The target was a pyrin domain-containing protein from Percomorphaceae: MTSACTITEAIADILEDLSEQNFEKFRHLLLDRRTNPRIKRGRVEGKNFLGVTEVMVSTFTEDGALTVTEELLRKIGLNAEANHLGKMCFELKYWT

The starting antibody Fv, with heavy (HC) and light (LC) chains each numbered sequentially, was: VH: QVQLQQWGAGLLKPSETLSLTCAVYGGSFGPSIWSWIRQPPGKGLEWIGEIFDTGGTLYNPSLKSRVTMSVDTSKNQFSLKVSSVTAADTAVYFCARIDGDDPGKMVWGKGTTVTVSS VL: QSVLTQPPSASGTPGQRVSISCSGSSSNIGRYFVWWYQQLPGTAPKLLIFANNKRPSGVPDRFSGSKSGTSASLAISGLRSEDEADYYCAADDRSSFSVVFGTGTKVTVL

Co-folded model of the target and the binder:
Amino acid sequence: MTSACTITEAIADILEDLSEQNFEKFRHLLLDRRTNPRIKRGRVEGKNFLGVTEVMVSTFTEDGALTVTEELLRKIGLNAEANHLGKMCFELKYWT
Amino acid sequence: QVQLQQWGAGLLKPSETLSLTCAVYGGSFGPSIWSWIRQPPGKGLEWIGEIFDTGGTLYNPSLKSRVTMSVDTSKNQFSLKVSSVTAADTAVYFCARIDGDDPGKMVWGKGTTVTVSS
Amino acid sequence: QSVLTQPPSASGTPGQRVSISCSGSSSNIGRYFVWWYQQLPGTAPKLLIFANNKRPSGVPDRFSGSKSGTSASLAISGLRSEDEADYYCAADDRSSFSVVFGTGTKVTVL
Repeated sequence: MTSACTITEAIADILEDLSEQNFEKFRHLLLDRRTNPRIKRGRVEGKNFLGVTEVMVSTFTEDGALTVTEELLRKIGLNAEANHLGKMCFELKYWT
Repeated sequence: QVQLQQWGAGLLKPSETLSLTCAVYGGSFGPSIWSWIRQPPGKGLEWIGEIFDTGGTLYNPSLKSRVTMSVDTSKNQFSLKVSSVTAADTAVYFCARIDGDDPGKMVWGKGTTVTVSS
Repeated sequence: QSVLTQPPSASGTPGQRVSISCSGSSSNIGRYFVWWYQQLPGTAPKLLIFANNKRPSGVPDRFSGSKSGTSASLAISGLRSEDEADYYCAADDRSSFSVVFGTGTKVTVL
């Protein structure tokens, strides 16, 4: 029962369903980003999908976190997930 | 009032490529989700896929290997291609546009009957 | 691929209330908005309900939608002969990253 009501919730919803392996890849790529602002390892170490989402939103803002999430999902090869996140956020931006 | 007009070849032989186009008329062209849906004779509706203004796509997994969709914003048109058709692809094909500002303004095209001969 | 299950038919006399169920799962109706479409004989579908229970402009308020858990329902009160049509629910589905339609319900006005 989670129609996402915000971009933050949409991100969390997508990350929640990642396999353990893909979530580890996501976290690794998030830390490996070379553009500012960067996230330090201590902020995401040991955190689940909710914690990682909160760190991204506080670091990049909601819109920035959306962009970064889509980028990283595609780098992992999860293009359907990235496209679906884009659809959810399109719906949130224009339909609520 | 936004309207959709559809066209494309309606009679195909097996292995050919289905190609349909849908155009938007009678309103402002805002952000949208563009969809294709089909309905075999006497059957229910089947979603084929959708494309966003950004170019992102989602496709029905059972059709994904054979389906391509595109949008030409300069012509207010969006298109469907289905390769390697068989008799199972015989259906009425509808386009639909979900308005980005108000999903209640969603419109469907009138449909294009596609028959794949034996 | 997942489908949403609807009864194949429903019927009523003019003035009665008819309800159509739409049964899904936690991957679709349990997560996402439900849409309802009306398809009059020989025509394209049209949007009847969006966002579970909202009516587009021009749809009479005798059409109402609801959702509970992984199921949704369309109700037609004050049934009229022009309501004789096929009705489809739809929702996004997380497991396939697609839109899934219901199996369809033919409403007959007796």

All structures and binding changes here were computed predictions, not laboratory measurements.

## Mutant 1: HC P103W

Predicted binding under HC P103W was severely impaired relative to the starting design, which remained the reference. The CDR-H3 proline had rested against target W95, and the mutant could not be placed reliably on the target. Tryptophan was probably too bulky for that space.

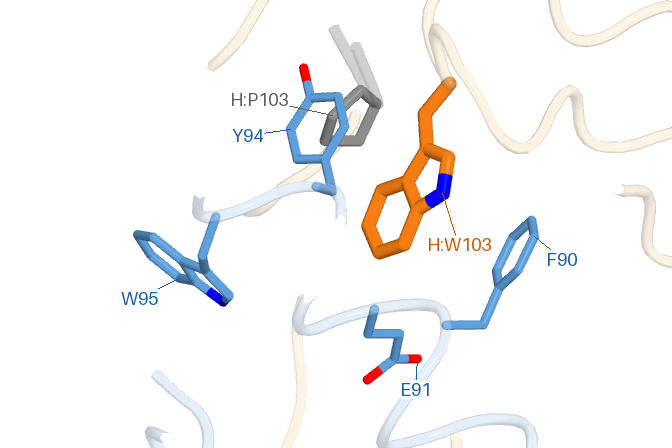
HC P103W near target F90, E91, Y94 and W95, with the old side chain gray, the new one orange and target residues blue. Here and below, any dashes link polar atoms that lie close in one sampled model; only those that persist from model to model count as bonds in the text.

## Mutant 2: LC R31K

Checked in silico, LC R31K looked like a wash and was not kept. In CDR-L1, lysine preserved the salt bridge to target D13 and the backbone pairing with target S3, but not the bridge to target D17, which seemed dispensable.

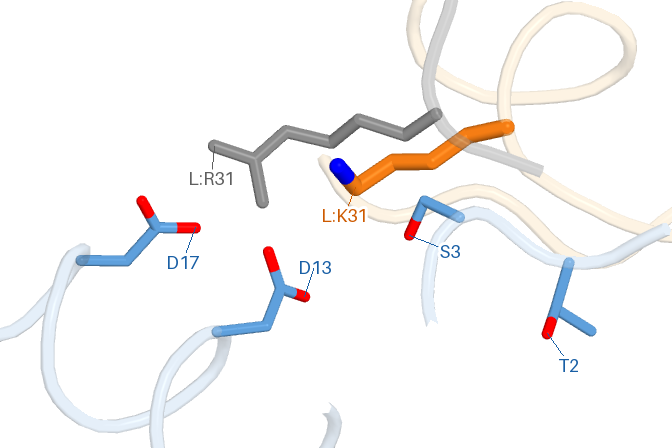
LC R31K beside target T2, S3, D13 and D17.

## Mutant 3: HC E50R

The HC E50R mutant was predicted to bind far worse. The CDR-H2 glutamate had formed a salt bridge with target K87, whereas arginine gave no dependable complex. The replacement likely turned attraction into repulsion between positive charges.

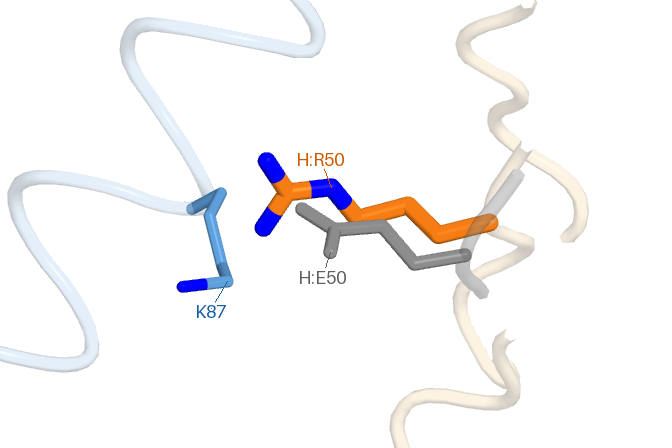
HC E50R beside target K87.

## Mutant 4: HC G100Y

The computed binding call for HC G100Y was a gain, making it the new reference. This CDR-H3 position kept its backbone hydrogen bond to target W95, while the added ring lay against target F90 and W95. Covering these aromatics plausibly outweighed the losses nearby, including the backbone hydrogen bond from HC D99 to target W95.

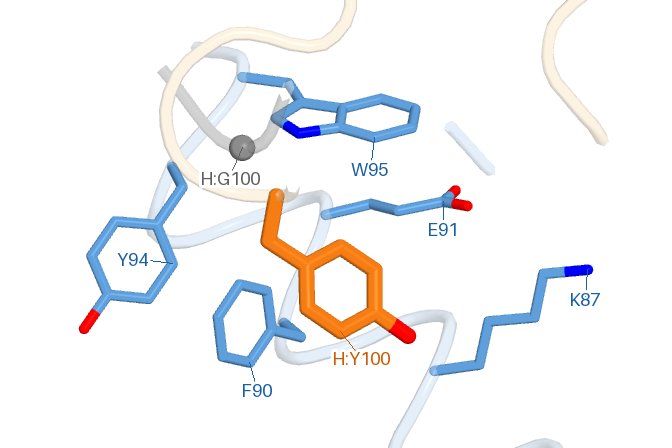
HC G100Y among target K87, F90, E91, Y94 and W95.

## Mutant 5: HC D99F

In this binder, HC D99F did not appreciably alter predicted binding and was dropped. The CDR-H3 aspartate now had no stable target contact, and phenylalanine only grazed target W95, apparently burying too little surface to matter.

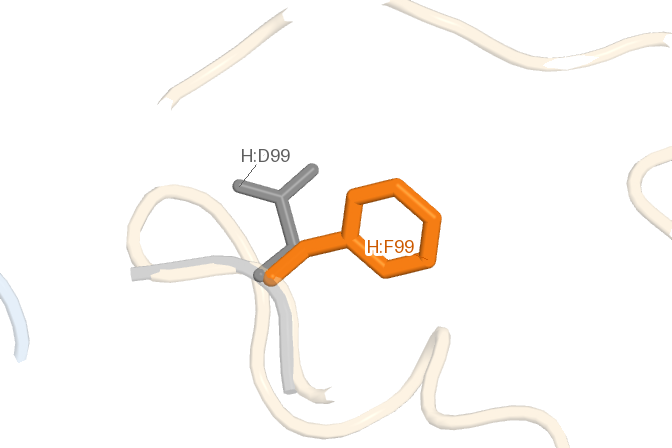
HC D99F, with no target residue close enough to draw.

## Mutant 6: HC I98T

Modelled binding under HC I98T was roughly preserved, and the reference stood. The CDR-H3 isoleucine had touched target W95, while the smaller, polar threonine made no lasting contact. That particular interaction seemed to contribute little.

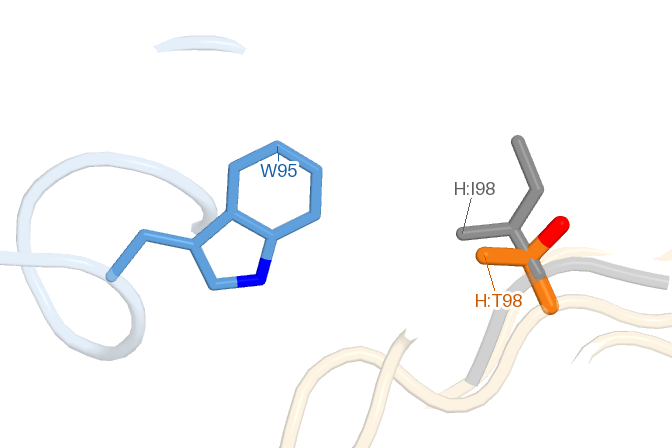
HC I98T beside target W95.

## Mutant 7: HC D99Y

In silico, HC D99Y looked neutral and was not carried forward. Tyrosine merely brushed target W95 where aspartate had made no consistent contact, again suggesting that a ring here found little to grip.

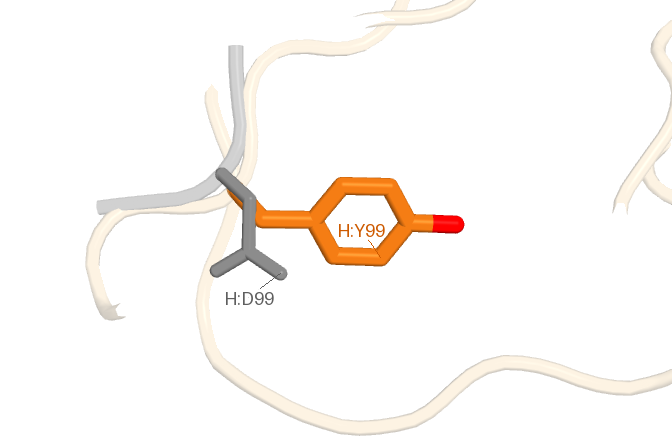
HC D99Y, with no target residue within drawing range.

## Mutant 8: HC P31I + HC D99V

The HC P31I + HC D99V mutant was predicted to bind far better and became the reference. Isoleucine in CDR-H1 met target F90 as proline had, and valine, like aspartate, lacked a stable contact. The additions lay elsewhere: HC Y100 and HC D101 reached target Y94, and LC F50 reached target W95. The loops may have settled more closely around this aromatic patch, though neither replacement could be credited alone.

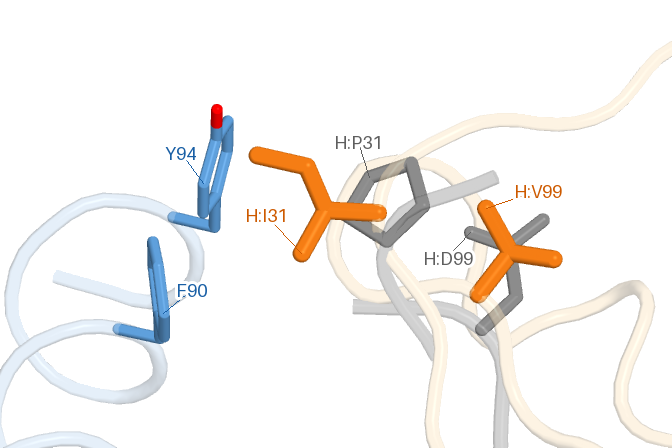
HC P31I + HC D99V near target F90 and Y94.

## Mutant 9: LC R31K

The computed call for LC R31K on this reference was a loss. Lysine kept the salt bridge to target D13 but gave up arginine's packing and backbone pairing with target T2. LC R94 also lost its hydrogen bond to the target D13 backbone and its contact with target I14. Given the earlier neutral result, the cost apparently depended on the surrounding interface.

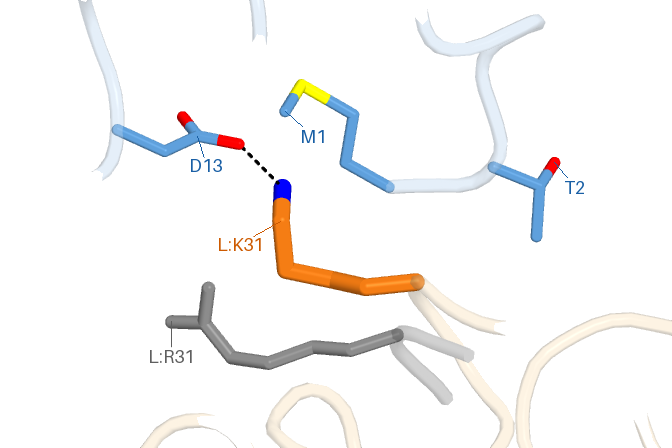
LC R31K beside target M1, T2 and D13.

## Mutant 10: HC Y100I + LC G30Y

Together, HC Y100I + LC G30Y sharply reduced predicted binding. Isoleucine retained contact with target F90 and Y94 and the backbone bond to W95, but no longer packed against that tryptophan; neither did LC F50 or LC A51. The CDR-L1 tyrosine, like glycine, only skimmed target T2 and S3. Uncovering target W95 was a plausible cause, but the replacements were not separated.

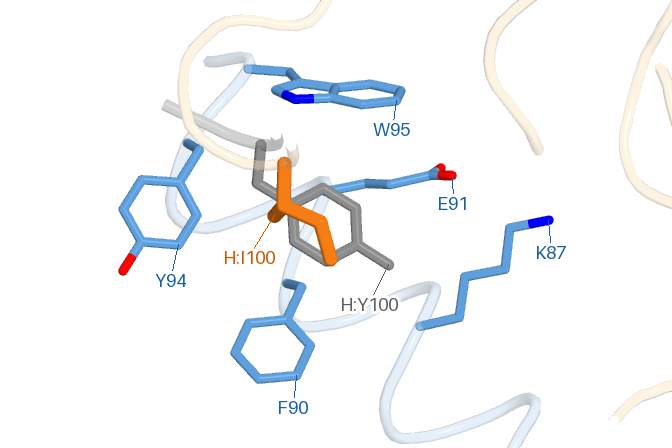
HC Y100I among target K87, F90, E91, Y94 and W95.

## Mutant 11: HC F52Y

Predicted binding under HC F52Y was greatly impaired. The CDR-H2 phenylalanine had lain against target N83 and K87, and tyrosine kept only N83. Contacts elsewhere with target M88, Y94 and W95 also disappeared, suggesting that accommodating the hydroxyl shifted the wider interface.

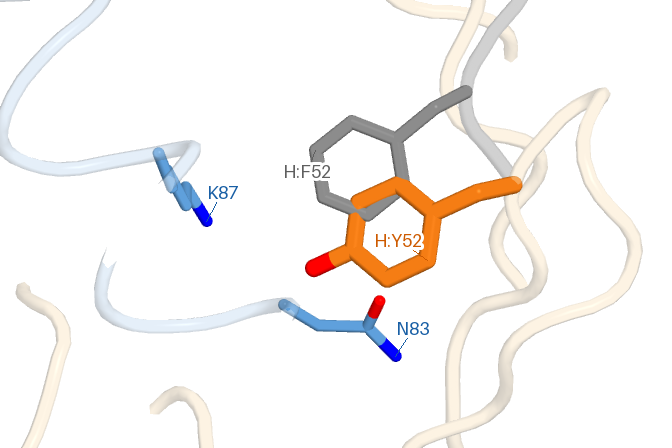
HC F52Y beside target N83 and K87.

## Mutant 12: HC T54G + HC Y100G

Checked in silico, HC T54G + HC Y100G looked like a downgrade. HC position 54, in CDR-H2, had no persistent target contact before or after. HC G100 kept the backbone bond to target W95 but lost the ring's packing against target F90, Y94 and W95. This pair alone could not distinguish lost packing from a loosened CDR-H2.

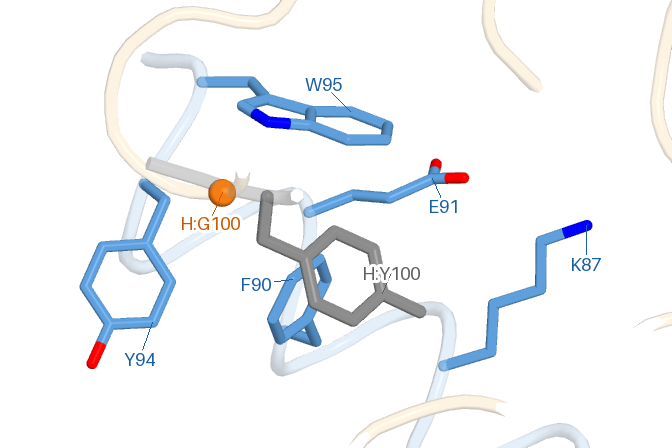
HC Y100G among target K87, F90, E91, Y94 and W95.

## Mutant 13: LC G30Q

The LC G30Q mutant was predicted to bind much like the reference and was set aside. Glycine had hardly reached target T2 and S3, whereas glutamine hydrogen-bonded to the backbone of target M1. A bond to a probably mobile terminus may have been worth little.

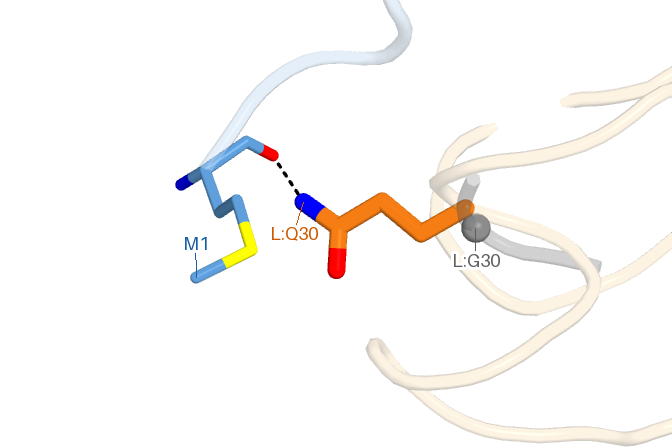
LC G30Q beside target M1.

## Mutant 14: HC I31F + HC L58M

The modelled binding call for HC I31F + HC L58M was a loss. Phenylalanine still met target F90, while methionine in CDR-H2 kept target N83 and H84 but lost A80. HC E50 stopped packing against target K87, and HC Y100 against target Y94. New hydrogen bonds elsewhere to target E91 and H84 apparently did not compensate, and either replacement could have been responsible.

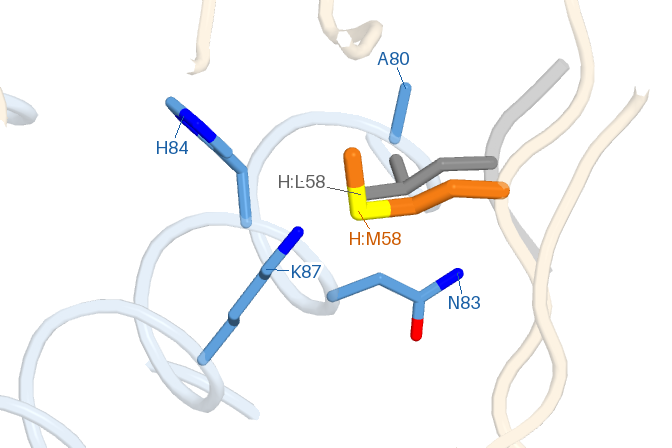
HC L58M near target A80, N83, H84 and K87.

## Mutant 15: HC Y100G

On its own, HC Y100G boosted predicted binding and gave the new reference. The ring's contacts vanished and HC P103 left target W95, but the backbone bond to W95 survived. HC V99 now met target F90, and HC M106 met target W95. With HC I31 and V99 present, removing the once helpful tyrosine may have let its neighbours move in. This also pointed to HC T54G as the likely liability in mutant 12.

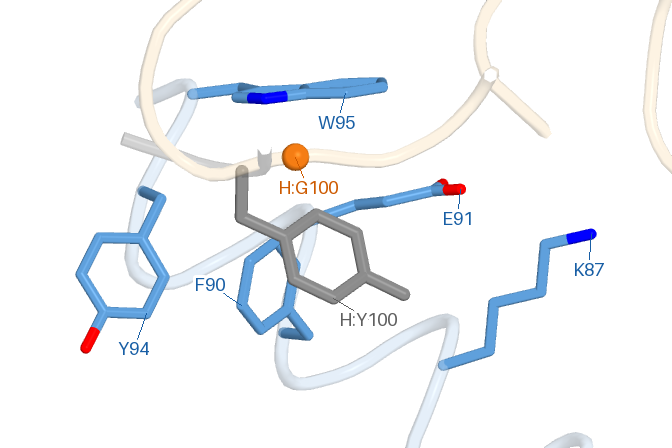
HC Y100G near target K87, F90, E91, Y94 and W95.

## Mutant 16: HC V99S + HC D101E

Computed binding under HC V99S + HC D101E was heavily impaired. Serine lost valine's contact with target F90 and only grazed W95, while glutamate scarcely touched target Y94, where aspartate had packed. HC M106 also lost target W95. The fit of CDR-H3 probably suffered, though each replacement's share was unresolved.

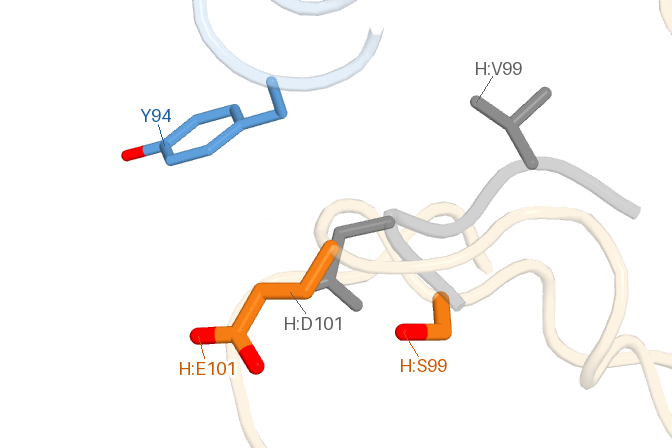
HC V99S + HC D101E near target Y94, with the old binder laid onto the new pose.

## What the predictions favored

The best design was mutant 15, predicted to bind far better than the start through a confidently modelled interface. Its only net replacements were HC P31I + HC D99V: VH: QVQLQQWGAGLLKPSETLSLTCAVYGGSFGISIWSWIRQPPGKGLEWIGEIFDTGGTLYNPSLKSRVTMSVDTSKNQFSLKVSSVTAADTAVYFCARIVGDDPGKMVWGKGTTVTVSS VL: QSVLTQPPSASGTPGQRVSISCSGSSSNIGRYFVWWYQQLPGTAPKLLIFANNKRPSGVPDRFSGSKSGTSASLAISGLRSEDEADYYCAADDRSSFSVVFGTGTKVTVL

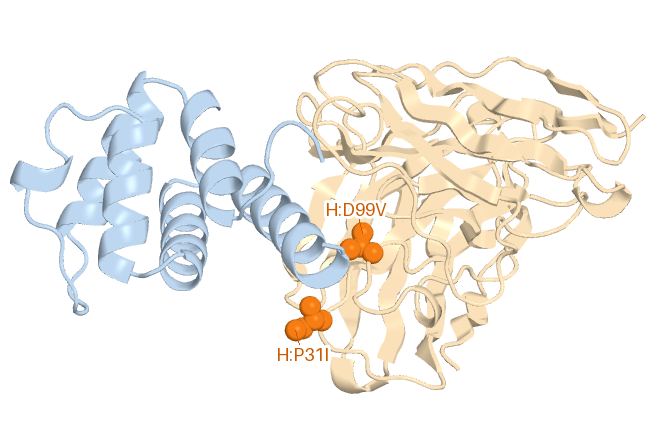
The final complex, with the target pale blue, the binder pale orange and side chains differing from the start as orange spheres.

The predictions favored close hydrophobic cover of the target's aromatic patch. Aliphatic HC I31 and V99 covered target F90, while HC M106 and LC F33, W35, F50 and A51 surrounded target W95. HC D101 lay against target Y94. HC position 100 supplied a backbone hydrogen bond, with glycine preferred over tyrosine once HC I31 and V99 were present.

The charged sites favored complementary partners: acidic HC E50 and LC D92 at target K87, arginine at LC 31 for target D13, and LC R94 for target D13 and D17. Along the target helix from A80 to M88, the packing came from HC F52 and L58 and LC Y32 and F97.

The predictions argued against a positive charge at HC 50, a hydroxyl on HC F52, tryptophan at HC 103 and probably glycine at HC 54. HC V99S + HC D101E was disfavored as a pair. Aromatics at HC 99 and an added hydrogen bond to the target's N-terminus brought no clear predicted benefit.